# Shaping a nanobody against a phage head-tail adaptor

The target was a bacteriophage head-tail adaptor from Bacteroides, a type of protein that helps join a phage's head to its tail. Its site lay mostly on strands, with a small contribution from loops, and mixed hydrophobic side chains with charged ones.

Target sequence: MRAALLREFIIIYRYENIQSETGQITKEKKEIALLRAYRLKSTGQNKEVAKELFDSQSIVFQIRYFPDIQDSDIISYKDTEYKITFIDENIWDRTLKITVQKINK

Starting nanobody (VHH): QVQLVESGGGLVQAGGSLKVSCAASGRAVSEYLMAWFRQAPGKEREFVSGIGFLGTTYYADSVKGRFTISRDNTKNTVSLQMDSLKPEDTAVYYCAAAGYYRGDYYSEDSYDYWGQGTQVTVSS

In silico complex, binder last:
Amino acid sequence: MRAALLREFIIIYRYENIQSETGQITKEKKEIALLRAYRLKSTGQNKEVAKELFDSQSIVFQIRYFPDIQDSDIISYKDTEYKITFIDENIWDRTLKITVQKINK
Amino acid sequence: QVQLVESGGGLVQAGGSLKVSCAASGRAVSEYLMAWFRQAPGKEREFVSGIGFLGTTYYADSVKGRFTISRDNTKNTVSLQMDSLKPEDTAVYYCAAAGYYRGDYYSEDSYDYWGQGTQVTVSS
Repeated sequence: MRAALLREFIIIYRYENIQSETGQITKEKKEIALLRAYRLKSTGQNKEVAKELFDSQSIVFQIRYFPDIQDSDIISYKDTEYKITFIDENIWDRTLKITVQKINK
Repeated sequence: QVQLVESGGGLVQAGGSLKVSCAASGRAVSEYLMAWFRQAPGKEREFVSGIGFLGTTYYADSVKGRFTISRDNTKNTVSLQMDSLKPEDTAVYYCAAAGYYRGDYYSEDSYDYWGQGTQVTVSS
């Protein structure tokens, strides 16, 4: 894979439930991986993505195949957290396209 | 593939300090969950300290407050500053790396890549 295409970094976070001795459950945020990524310009509709991107607030990242990604994982990109809305695996080139949406706070 | 080489071991008196370093080649240390393990003669390898992808640090209870793990992305190294050393700290210290978190920092089975180790001996 051409490393020059992977100009971005993303972090995968996962919340894990931790049981106390009394059975009380708390959530702990775990750093799963730091991955290089390619940020795709458009959503694939071939419209003017820039003028429509504001309304969708979605980003698509292409990464090398990563077997432990889960739909519930949180993506951190440039200090902003995103939820995963879709994972699209391309078996032929062994990559994942992950669609993420900003988590409003 | 990352390759790991430890250095900085040696002989030190109890109460003294020593810094061991782990140089990585092939990939950046920030892409890995990095840890130090140690193995004393006749004992199993045990977790000492680790550092996460964003620099979160964690320590075994036996070394908390005495050891400090750090990462230098410019030199591509991970280091362990060991202060207030005790004879029971005598061991071969190993650097380890994992490409992702597997739910357990403490198990040697969670780490894919290992250095050859550096001997630390603390005399009384």

Residues were numbered sequentially along each chain, not by an antibody scheme. All structures and effects on binding described here were predicted by computation rather than measured in a laboratory.

## The binder's CDR loops

The first variant, F53M in CDR2, was predicted to weaken binding relative to the starting design, the initial baseline. A flexible thioether replaced an aromatic ring, but neither design had a reliable pose from which to read contacts.

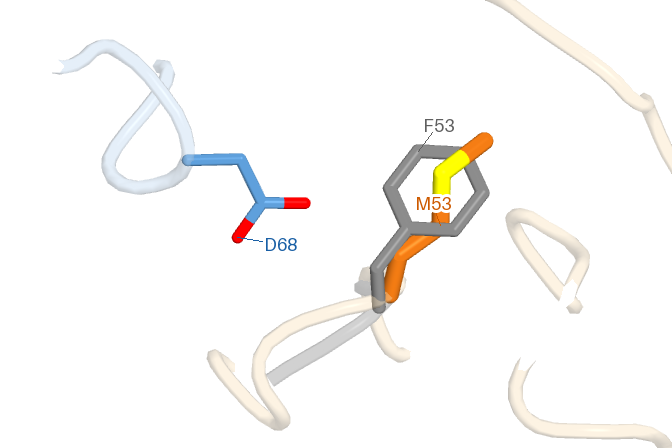
F53M near target Asp68, with the old binder laid onto the new pose (old side chain gray, new orange, target residues blue). In every panel, a dashed line is a polar contact in that particular model; the discussion ignores those that don't recur across predictions.

In CDR3, G103F was predicted to diminish binding. It added bulk and restricted the backbone, though the placement remained too uncertain to show whether either mattered.

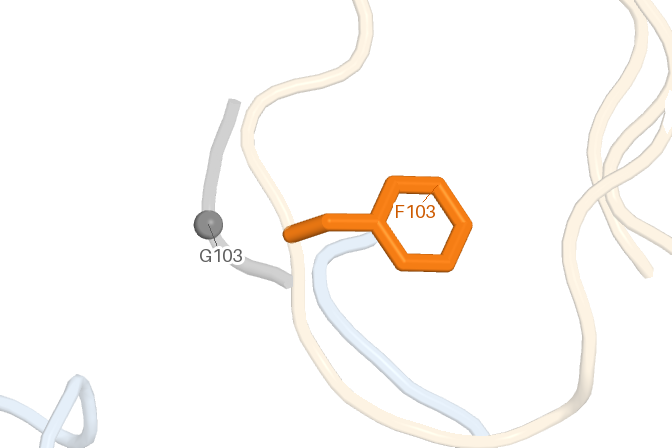
G103F, with the old binder laid onto the new pose and no target residue close enough to draw.

Y101F, also in CDR3, was predicted to weaken binding. Only a hydroxyl was removed, but no partner for it could be trusted in these models.

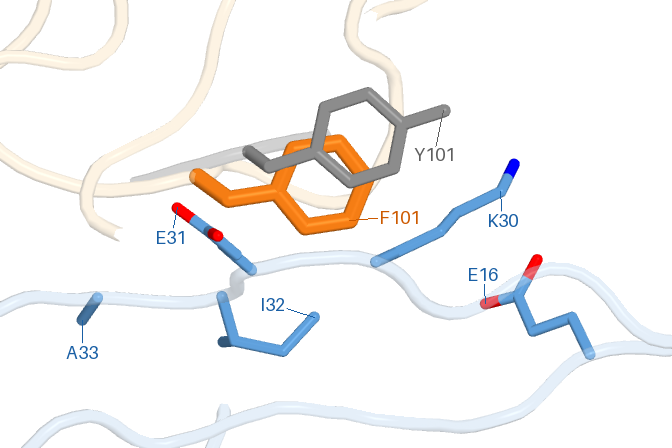
Y101F beside target Glu16 and Lys30 through Ala33.

Reversing a CDR3 charge with D104R was predicted to diminish binding. With the pose still unsettled, contacts offered no explanation.

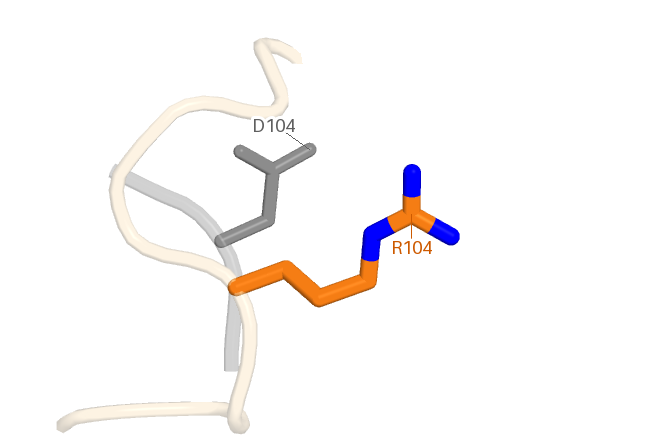
D104R, with no target residue close enough to draw.

The CDR2 substitution L54F was predicted to weaken binding. A larger, flatter side chain may have fitted less well, but neither model was dependable enough to tell.

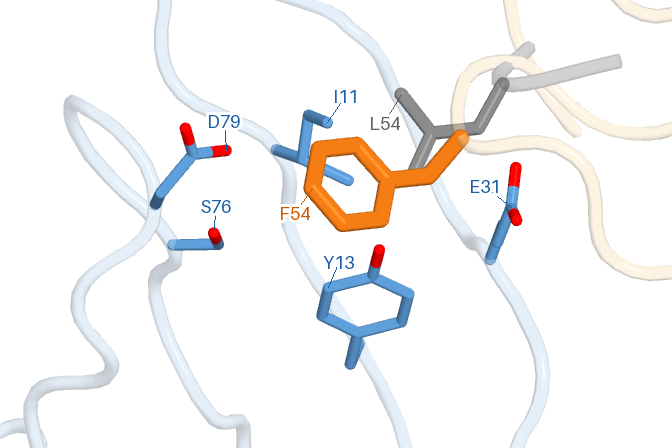
L54F among target Ile11, Tyr13, Glu31, Ser76 and Asp79.

E31R in the binder's CDR1 was predicted to boost binding, and it replaced the starting design as the baseline. A credible pose emerged, with Arg31 resting against target Phe9. Arginine's long chain and flat, cationic tip suit an aromatic neighbor, which may explain its advantage over glutamate.

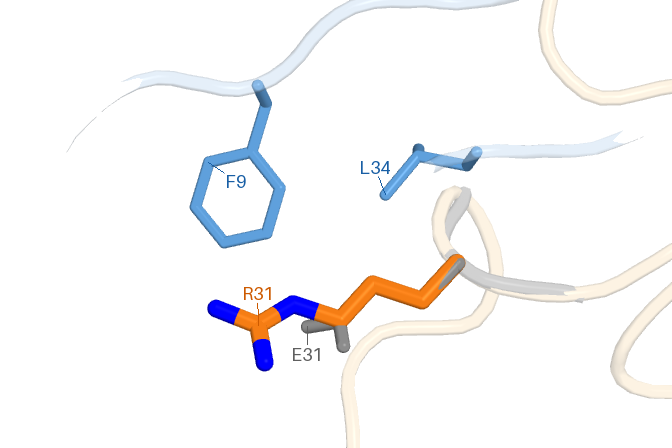
E31R near target Phe9 and Leu34, with the old binder laid onto the new pose.

## Around target Glu28

Y106D in CDR3 was predicted to diminish binding. The binder's Tyr106 had hydrogen-bonded to target Glu28, whereas aspartate made no lasting contact. Being short and acidic, it was probably a poor partner for that carboxylate.

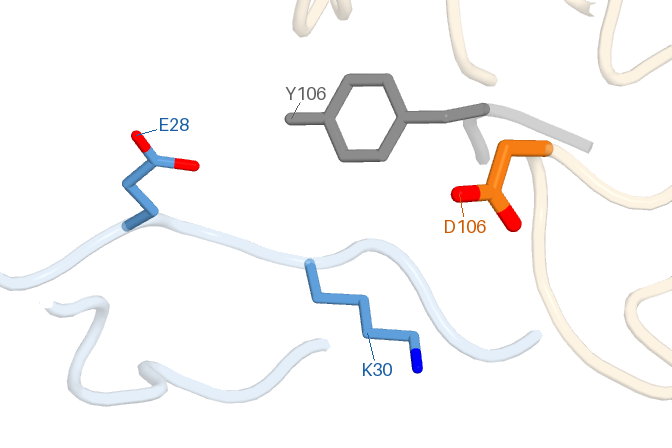
Y106D beside target Glu28 and Lys30.

The double substitution Y58M/Y106N was predicted to weaken binding greatly. In the baseline, CDR2's Tyr58 lay against target Glu28 and hydrogen-bonded to the backbone of target Lys29, while binder Tyr106 bonded to the same glutamate. Without both tyrosines the binder could not be placed reliably, and the effects of the two changes could not be separated.

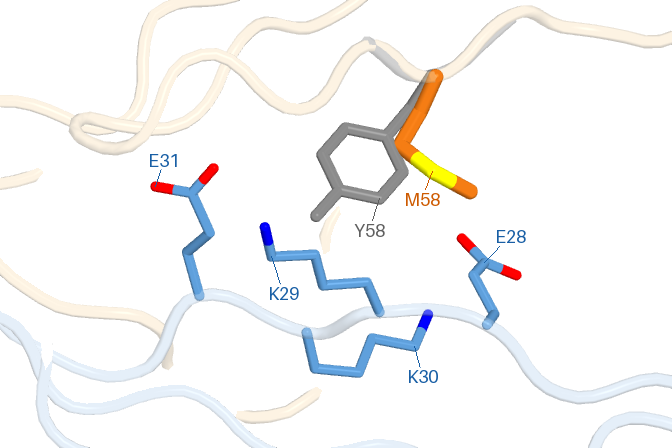
Y58M near target Glu28 through Glu31, with the variant laid onto the earlier pose.

## Around target Glu31

G55L in CDR2 was predicted to strengthen binding and was carried forward with Arg31. Like the glycine, leucine only grazed target Glu31, and binder Tyr101 lost a hydrogen bond to target Glu16. These contacts did not account for the gain.

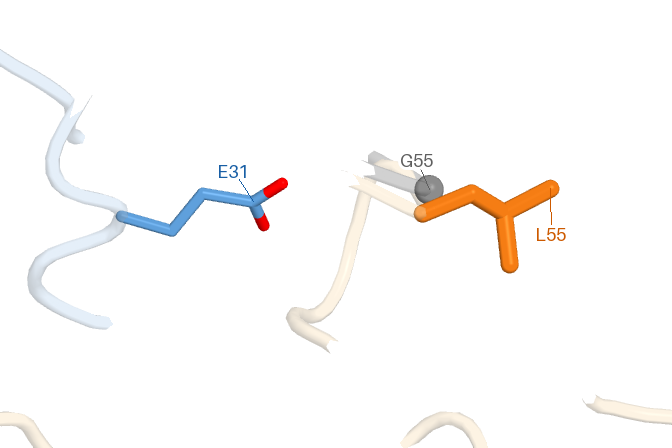
G55L beside target Glu31.

F53I was predicted to diminish binding sharply. The binder's Phe53 had covered target Ile11, Ala33 and Leu34 while its backbone hydrogen-bonded to target Glu31; with isoleucine, no trustworthy pose remained. Since methionine had also fared worse, this patch seemed to favor a broad aromatic ring over hydrophobicity alone.

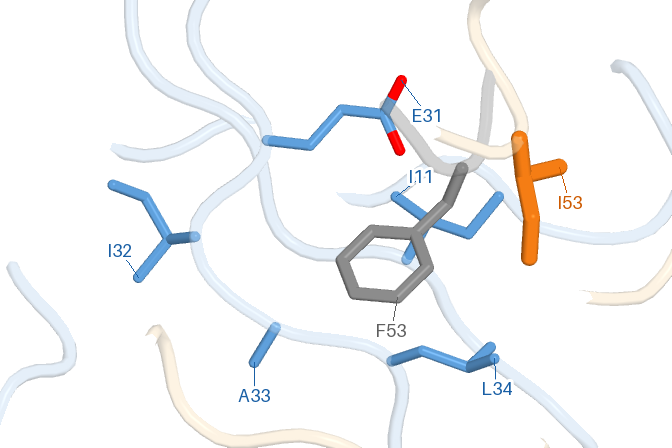
F53I among target Ile11 and Glu31 through Leu34.

In CDR1, L33N was predicted to weaken binding markedly. The binder's Leu33 had only brushed target Glu31, yet the polar replacement left the pose uncertain. So light a contact hardly explained the loss, and the leucine may instead have supported the neighboring binder loops.

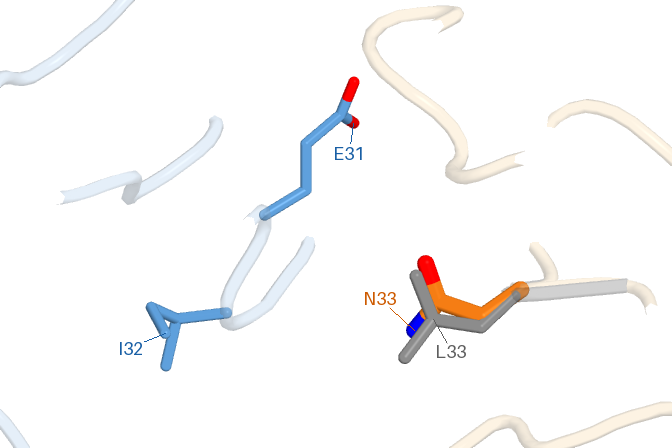
L33N near target Glu31 and Ile32, with the variant laid onto the earlier pose.

The CDR2 variant T56L was predicted to diminish binding. Leucine kept threonine's packing and backbone hydrogen bond with target Glu31 and also reached target Lys29, but it lost the side-chain hydrogen bond to the glutamate. A hydroxyl beside that carboxylate was apparently worth more than extra nonpolar surface.

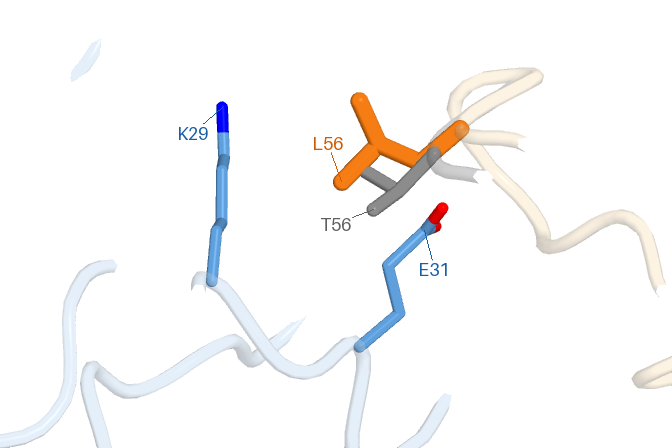
T56L beside target Lys29 and Glu31.

## CDR2 and CDR3 along the target strand

G99R in CDR3 was predicted to boost binding, and it joined Arg31 and Leu55 in the baseline. Neither glycine nor arginine touched the target consistently, but binder Tyr101 regained its hydrogen bond to target Glu16. The benefit may have been indirect, through loop shape or charge.

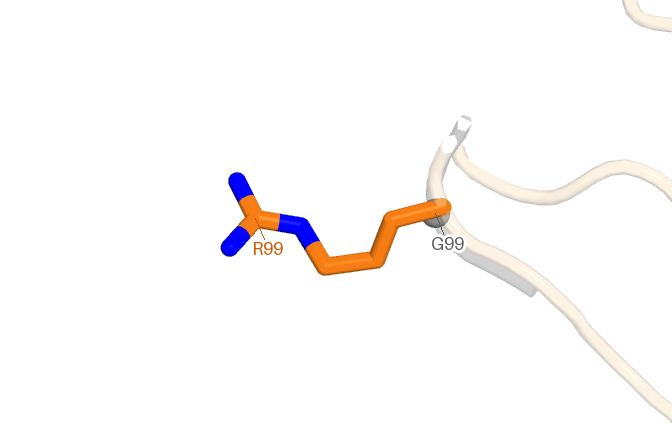
G99R, with no target residue close enough to draw.

G52L in CDR2 was predicted to weaken binding greatly. Leucine pressed against target Glu31, which glycine had scarcely touched. However, binder Thr56 lost its packing and backbone hydrogen bond with that glutamate, and binder Leu54 lost contact with target Ser76. The added bulk probably pushed these neighbors out of position.

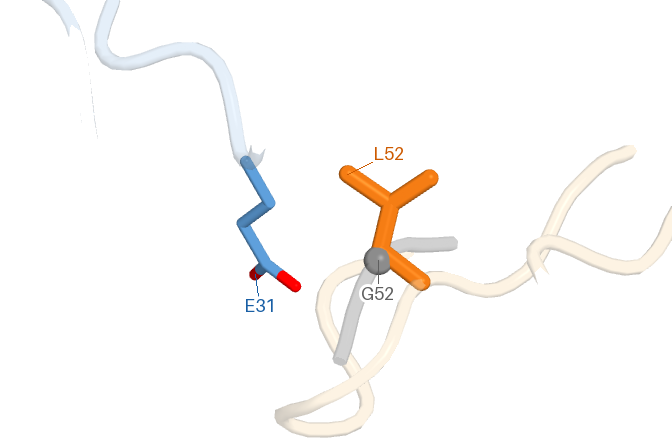
G52L beside target Glu31.

Together, G52D/Y106N were predicted to diminish binding severely. The pose became unreliable, so neither the faint contact with target Glu31 nor the hydrogen bond to target Glu28 could be traced. Crowding or repulsion from binder Asp52 was a plausible cause, as was the missing tyrosine, but this variant isolated neither.

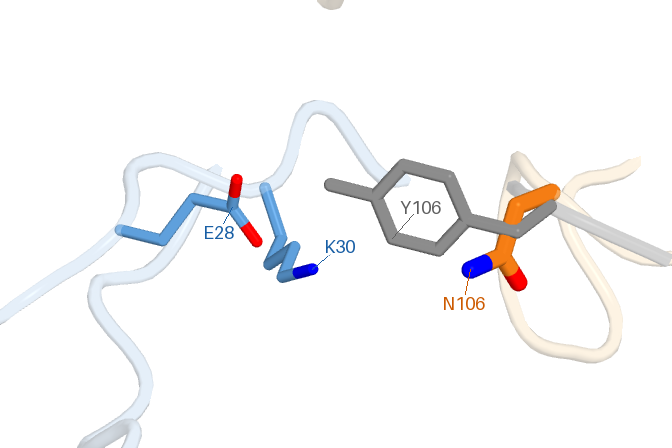
Y106N near target Glu28 and Lys30, with the variant laid onto the earlier pose.

Y58R/Y105G was predicted to strengthen binding, and both substitutions were kept. Binder Arg58 only skimmed target Glu28, giving up the tyrosine's packing there and its bond to the target Lys29 backbone. In CDR3, Gly105 retained neither Tyr105's packing against target Lys30 nor its bond to the target Glu31 backbone. The bond from binder Tyr101 to target Glu16 also disappeared again. These losses did not explain the gain. A positive charge near target Glu28 or a more flexible CDR3 might have helped, but neither substitution could be credited alone.

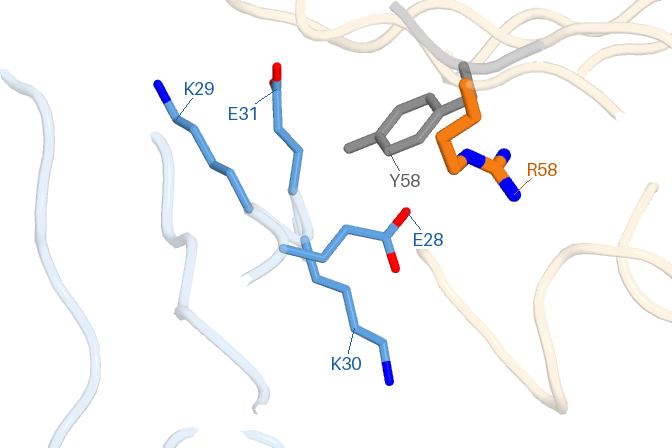
Y58R beside target Glu28 through Glu31.

## The interface as a whole

The best design carried E31R/G55L/Y58R/G99R/Y105G. Together these substitutions were predicted to strengthen binding greatly over the start, although confidence in the modelled interface was only moderate.

Final sequence: QVQLVESGGGLVQAGGSLKVSCAASGRAVSRYLMAWFRQAPGKEREFVSGIGFLLTTRYADSVKGRFTISRDNTKNTVSLQMDSLKPEDTAVYYCAAARYYRGDGYSEDSYDYWGQGTQVTVSS

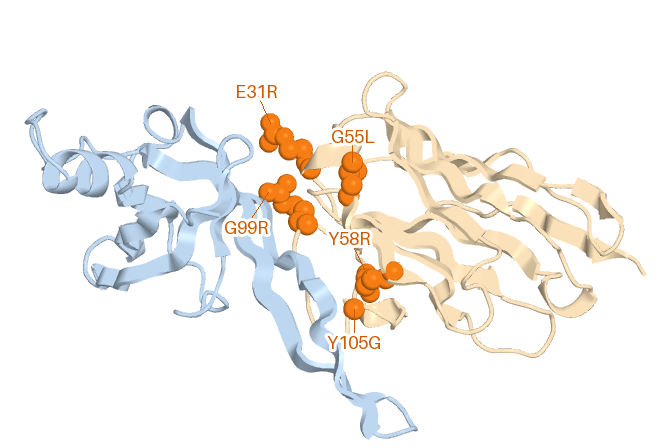
The final complex, with the target pale blue, the binder pale orange and side chains that differ from the start as orange spheres.

The predictions favored a binder whose CDR2 covered the target's hydrophobic strand residues while offering hydrogen bonds to target Glu31. That meant an aromatic Phe53 over target Ile11, Ala33 and Leu34, an aliphatic Leu54 against target Ile11, Tyr13 and Ser76, and a hydroxyl-bearing Thr56. Each also bonded to the glutamate through its backbone.

In the other loops, the models favored binder Arg31 against target Phe9 and tyrosine at position 101, which lay against target Lys30 and Ile32 and paired with the Ile32 backbone. Its bond to target Glu16 appeared dispensable. Binder Tyr100 covered target Ala33 and Phe66 but was never varied. The binder's Leu55, Arg99 and Arg58/Gly105 pair were also favored, for less certain reasons.

The predictions argued against bulk at binder position 52, a nonaromatic side chain at 53, losing the hydroxyl at 56, and replacing Leu33 or Tyr106 with short polar or acidic residues. They also disfavored phenylalanine at 54, 101 and 103 and arginine at 104, so added hydrophobicity and positive charge were expected to help only at particular positions.